# Changes to an antibody Fv modelled against yeast Ste50

Target, from the Saccharomyces cerevisiae Ste50 protein: GSHMNNEDFSQWSVDDVITWCISTLEVEETDPLCQRLRENDIVGDLLPELCLQDCQDLCDGDLNKAIKFKILINKMRDSKLEWKD

Starting Fv: VH: EVQLQESGPSLVKPSQTLSLTCSVTGDSIDDNLWSWIRKFPGNKLEYMGYIFSDDEIYYHPSLKSRISITRDTSKNQYYLQLNSVTTEDTATYYCARDPPDYWGQGTSVTVSS VL: DIVLTQSPATLSVTPGDSVSLSCRASQSVSKQLHWYQQKSHESPRLLIKYASELQSGIPSRFSGSGSGTDFTLSINSVETEDFGMYFCQQTNTNPLTFGGGTKLEIK

Predicted starting complex, target first:
Amino acid sequence: GSHMNNEDFSQWSVDDVITWCISTLEVEETDPLCQRLRENDIVGDLLPELCLQDCQDLCDGDLNKAIKFKILINKMRDSKLEWKD
Amino acid sequence: EVQLQESGPSLVKPSQTLSLTCSVTGDSIDDNLWSWIRKFPGNKLEYMGYIFSDDEIYYHPSLKSRISITRDTSKNQYYLQLNSVTTEDTATYYCARDPPDYWGQGTSVTVSS
Amino acid sequence: DIVLTQSPATLSVTPGDSVSLSCRASQSVSKQLHWYQQKSHESPRLLIKYASELQSGIPSRFSGSGSGTDFTLSINSVETEDFGMYFCQQTNTNPLTFGGGTKLEIK
């Protein structure tokens, strides 16, 4: 599915999460991040629950990628919350 | 341009608490991982810990019992407290944005009676 | 803890020489290895990130190579402003650690 631009990330499948990561972090599908997202069944609803250490583990120890990933998650979550008011 | 500046005392007595402030301009401390690093006499560097959010703080295991890193996002500042200092804590203390691509100027701290 | 061993501890050279500095990790850090320069009374300056990526604003005479456990910083035709301390740092595994440094000094 191509639901990357869907307004509610909480409905994203693992494949949607991976597609988003490929686009926003400029990684290839073969990147360890993508494999670990599949292995751990990280769906959109779980993204806000990932702490920085979880992100670093998913990024196979890559701290810089983990920081970028977590920042993007936080911005996506905060953007959704702002429109509720 | 991102700039970091340390401030605090240059002399602390043994058994006291060392308190340092890092003031950040050109970036928001909400957005990145902000760390404290120190350099001992003899040019040895030690990564002390970082703060990413109020709930996501990392401390080096050897310091965990006496270190605290906090922040005040309204002032765009973050802080180091190191309790029960000894002369072995004498060092230059740096704040930095991780991965460390911006460093403060460093502040020299001597622990002496 | 991942130990980073830098060698040599001191390297004495004449301006114009080309040099290589070594950093060896006690276990694989993949490409999560960075190089810094620190001159007297200055803050560390990032030179190379992710083993081989030259930081913006750093002269092209600096280059980095390696992956896993063995890493090299090369300086092609050392200039007088290059003398100082050089440190490697790994960011693969907590705690983040630095090497002991290599002092580059004038012969």

The starting Fv lay against a largely helical site. VH L33, Y50, F52 and E56 gathered around target L52, with VH contacts extending to C51, N64, I67, K70 and I71, while VL met target Q53, D62, L63 and N64. Numbering is sequential along each chain, without an antibody numbering scheme.

All structures and effects described here were computed from predicted interfaces, and none was measured. Each candidate was built on and compared with the incumbent, the best design up to that point.

## 1. VH D31N

VH D31, in CDR-H1, only grazed target I71. The D31N variant was predicted to engage the target about as strongly as the starting Fv, which remained the incumbent. Asparagine made the same faint contact, suggesting that the charge contributed little.

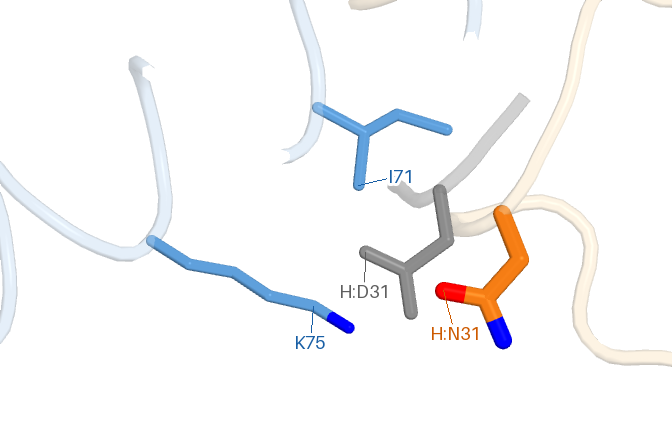
VH D31N near target I71 and K75, with the old side chain gray, the new one orange and target residues blue. The close-ups each come from a single predicted structure, whose polar contacts are dashed; the text goes by what most predictions agree on, which may be fewer bonds.

## 2. VH L33F

VH L33, in CDR-H1, packed against target L52 and I67. When L33F was introduced, predicted binding declined, and the change was dropped. Phenylalanine kept both contacts and reached target K70. Other contacts formed nearby, but VH E56 stopped packing on target L52, so the ring may have unsettled its neighbours.

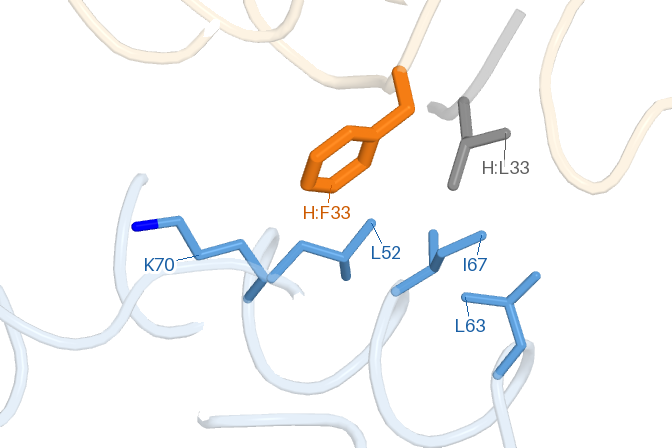
VH L33F with target L52, L63, I67 and K70.

## 3. VH L33Y and D98T

This candidate replaced VH L33 again, together with VH D98 in CDR-H3, which lightly touched target I67. Modelled binding was diminished, and neither change was kept. The complex could not be placed reliably, leaving no contacts to interpret and no way to apportion the loss.

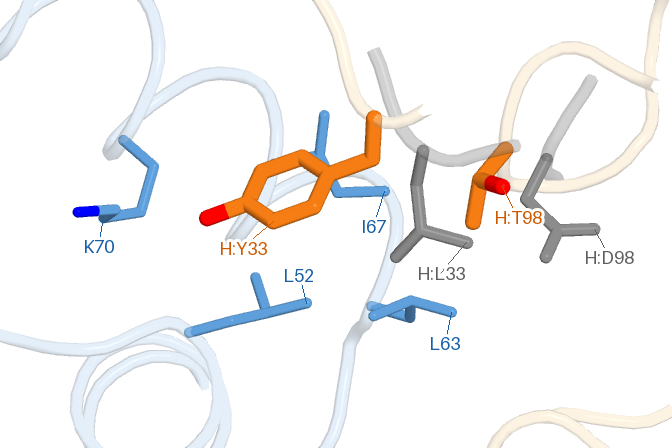
VH L33Y and D98T with target L52, L63, I67 and K70.

## 4. VH N32A and VL Q32F

VH N32 brushed target I67 and I71, while VL Q32, in CDR-L1, packed against target D62. The variant was predicted to engage the target more strongly and became the incumbent. VH A32 only skimmed I71, whereas VL F32 covered G61 as well as D62. Glycine leaves backbone exposed for a flat ring to rest on, a plausible source of the gain, although neither change was tested alone.

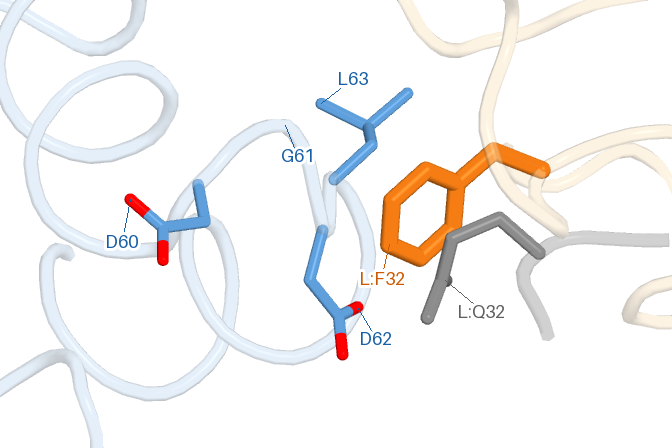
VL Q32F with target D60, G61, D62 and L63.

## 5. VH S53K and VL L96F

VH S53 (CDR-H2) and VL L96 (CDR-L3) made marginal contact with target N74 and L63, respectively. With both replaced, computed binding declined, and the incumbent stood. Yet VH K53 packed on N74 and formed a salt bridge with target D78, VL F96 packed on L63, and VH E56 paired with target K70. These added contacts did not explain the decline.

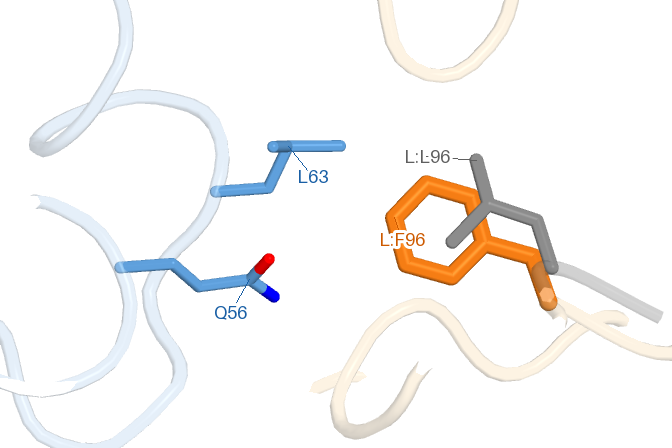
VL L96F with target Q56 and L63.

## 6. VH P99L

In the incumbent, VH P99 of CDR-H3 lay just within reach of target N64 and I67. Predicted binding was enhanced by P99L, which was carried forward. Leucine itself held no consistent target contact. Instead, VH F52 gained packing on target L52 as VH L33 lost it, VH S53 hydrogen-bonded to target N74, and VH D54 formed a salt bridge with target R77. Removing proline's backbone constraint may have let the loops settle differently.

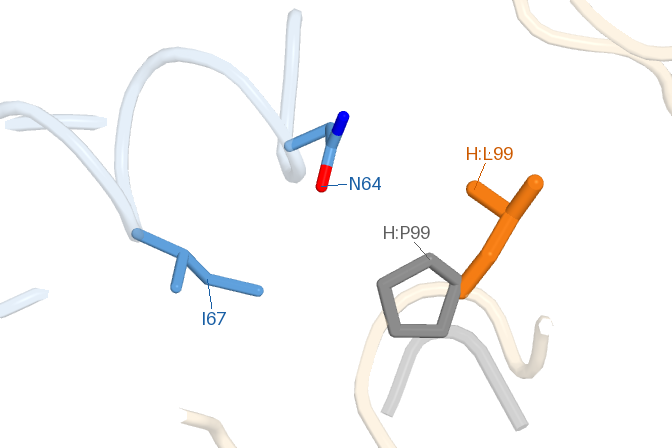
VH P99L with target N64 and I67.

## 7. VH D98N

VH D98 now packed against target I67. The D98N variant was predicted to engage the target less strongly and was set aside. Asparagine kept that packing, but the CDR-H2 links to target N74 and R77 disappeared. Since the two side chains are similar in shape, the carboxylate may have mattered indirectly, perhaps by supporting the loop.

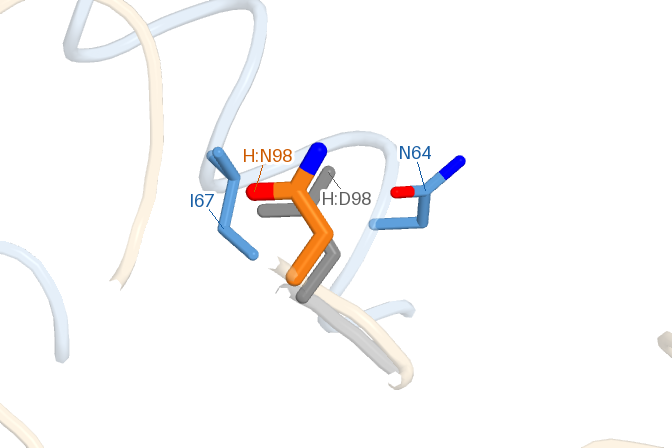
VH D98N with target N64 and I67.

## 8. VH A32Y and F52L

VH A32 grazed target I71, and VH F52, in CDR-H2, packed against target L52, I67, K70 and I71. When both changes were introduced, modelled binding held steady, and the incumbent was retained. VH Y32 still only grazed I71. VH L52 kept every contact but I67, while the links to target N74 and R77 were lost. An aliphatic side chain apparently sufficed on this largely nonpolar patch.

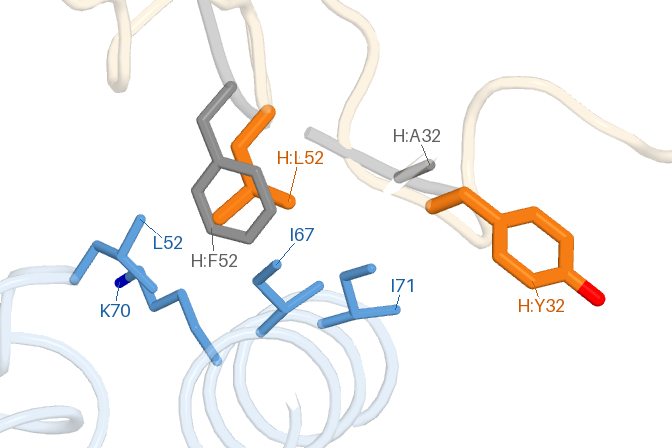
VH F52L and A32Y with target L52, I67, K70 and I71.

## 9. VH F52L and VL N92L

VH F52, with the same four contacts, was replaced alongside VL N92 in CDR-L3, whose backbone hydrogen-bonded to target Q56. Computed binding was enhanced, and this candidate became the incumbent. VL L92 preserved the backbone bond and added packing on target G61, while VH L52 behaved as in candidate 8. That comparison pointed toward N92L, without isolating it. The links to target N74 and R77 were again lost, so they appeared dispensable.

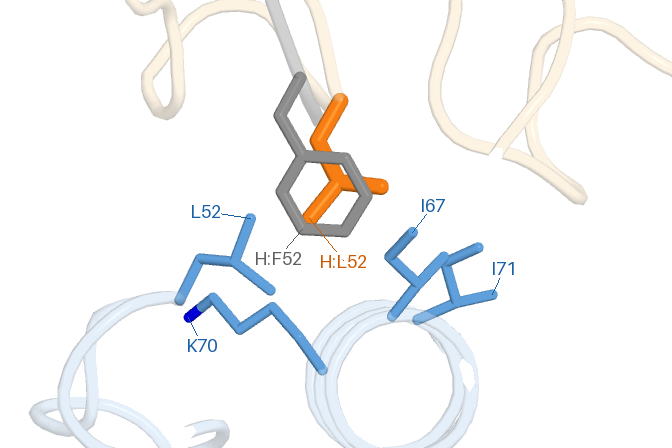
VH F52L with target L52, I67, K70 and I71.

## 10. VH D55G and P100G

Neither VH D55 (CDR-H2) nor VH P100 (CDR-H3) touched the target consistently. The double glycine variant was predicted to engage the target about as strongly as the incumbent and was not adopted. Neither glycine made steady contact. VH S53 and D54 gained contacts with target N74, and D54 also with K70, while VH L52 lost target I71, shifts that may have balanced out.

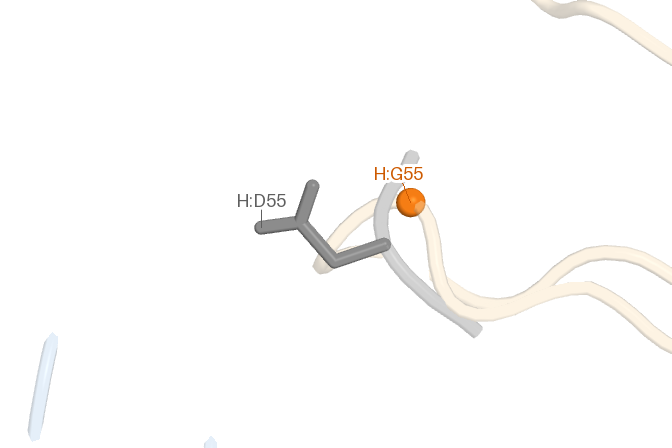
VH D55G, with no target residue close enough to be drawn.

## 11. VH D31T and D98K

By this stage VH D31 formed a salt bridge with target K75, and VH D98 still packed on target I67. When both were replaced, predicted binding declined, and the pair was discarded. VH T31 only brushed I71 and K75, and VH K98 only brushed N64 and I67, although VH L99 gained packing on N64. Trading two acids for a neutral and a basic residue may have suited this lysine-rich helix poorly.

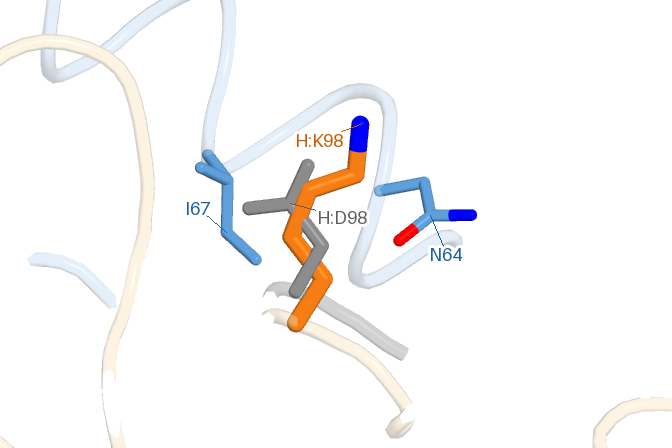
VH D98K with target N64 and I67.

## 12. VH L52I and VL L92I

VH L52 packed against target L52, K70 and I71, while VL L92 packed on target G61 and bonded to Q56 through its backbone. Modelled binding was essentially unaffected by the two isoleucines, and the leucines stayed. VH I52 added target I67, and VH E56 paired with K70. VL I92 lost G61 but kept the backbone bond, which needs no particular side chain.

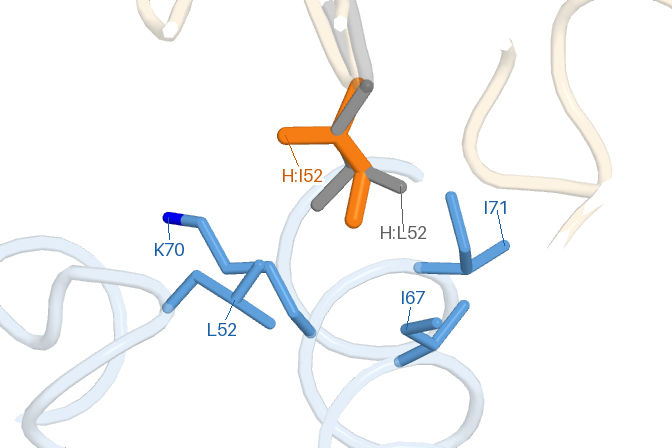
VH L52I with target L52, I67, K70 and I71.

## 13. VH L33W and L52Y

VH L33 packed on target I67, and VH L52 on target L52, K70 and I71. The variant was predicted to engage the target about as strongly as the incumbent, which was kept. VH W33 added packing and a hydrogen bond at target N64, and VH Y52 added I67. VH Y50 moved from target L52 to I67, and VH E56 exchanged its C51 contact and backbone bond for K70 and N74. The large rings thus seemed to redistribute contacts without net benefit.

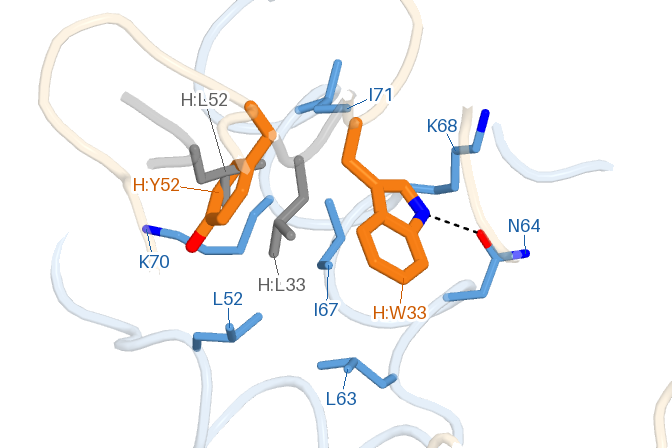
VH L52Y and L33W with target residues including L52, N64, I67, K70 and I71.

## 14. VH L33D and E56T

VH L33 rested on target I67, while VH E56, in CDR-H2, packed on target C51 and L52 and hydrogen-bonded to the latter's backbone. When both changes were introduced, predicted binding declined sharply, and they were rejected. No dependable arrangement of the complex emerged. A charge against isoleucine could have been costly, as could a threonine too short to reach the backbone, but the two were not separated.

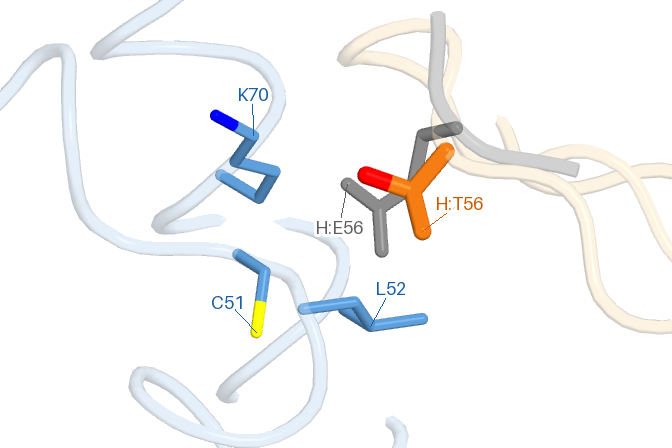
VH E56T, laid onto the incumbent's pose, with target C51, L52 and K70.

## 15. VH D31N

D31N was examined again, now with VH D31 salt-bridged to target K75. Computed binding was essentially unaffected, and aspartate was retained. Asparagine hydrogen-bonded to K75, suggesting that a neutral polar partner could serve about as well.

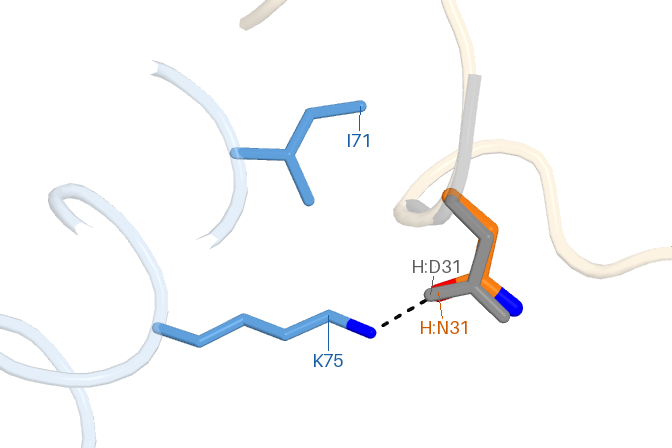
VH D31N with target I71 and K75.

## What the predictions favored

Candidate 9 was the best overall, with a confidently modelled interface and predicted binding far better than at the start. It carried VH N32A, F52L and P99L, and VL Q32F and N92L.

Final Fv: VH: EVQLQESGPSLVKPSQTLSLTCSVTGDSIDDALWSWIRKFPGNKLEYMGYILSDDEIYYHPSLKSRISITRDTSKNQYYLQLNSVTTEDTATYYCARDLPDYWGQGTSVTVSS VL: DIVLTQSPATLSVTPGDSVSLSCRASQSVSKFLHWYQQKSHESPRLLIKYASELQSGIPSRFSGSGSGTDFTLSINSVETEDFGMYFCQQTLTNPLTFGGGTKLEIK

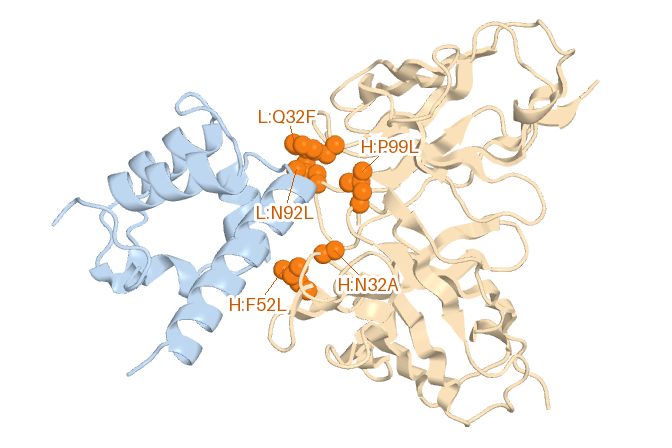
The whole final complex, with the target pale blue, the binder pale orange and side chains differing from the start as orange spheres.

The predictions favored nonpolar cover for target L52, I67, K70 and I71, supplied by VH L33, Y50 and L52. VH position 52 accepted aliphatic or aromatic residues. Leucine was the safest choice at VH 33, although tryptophan was tolerated alongside VH Y52. Around this patch, the favored design kept VH E56 at the target L52 backbone, VH D98 against I67, and aspartate at VH 31 facing K75, where asparagine also served. Leucine was preferred to proline at VH 99 despite making no steady contact.

Along target D60 to L63, the favored arrangement placed an aromatic ring at VL 32 and leucine or isoleucine at VL 92. VL Y50 hydrogen-bonded to D62, VL T91 packed on L63, and the backbones of VL 91 and 92 bonded to target Q56.

The predictions disfavored every candidate that replaced VH D98, phenylalanine at VH 33, VH S53K with VL L96F, and above all VH L33D with E56T. Extra contacts, including salt bridges at the edge of the site, were no assurance of better predicted binding.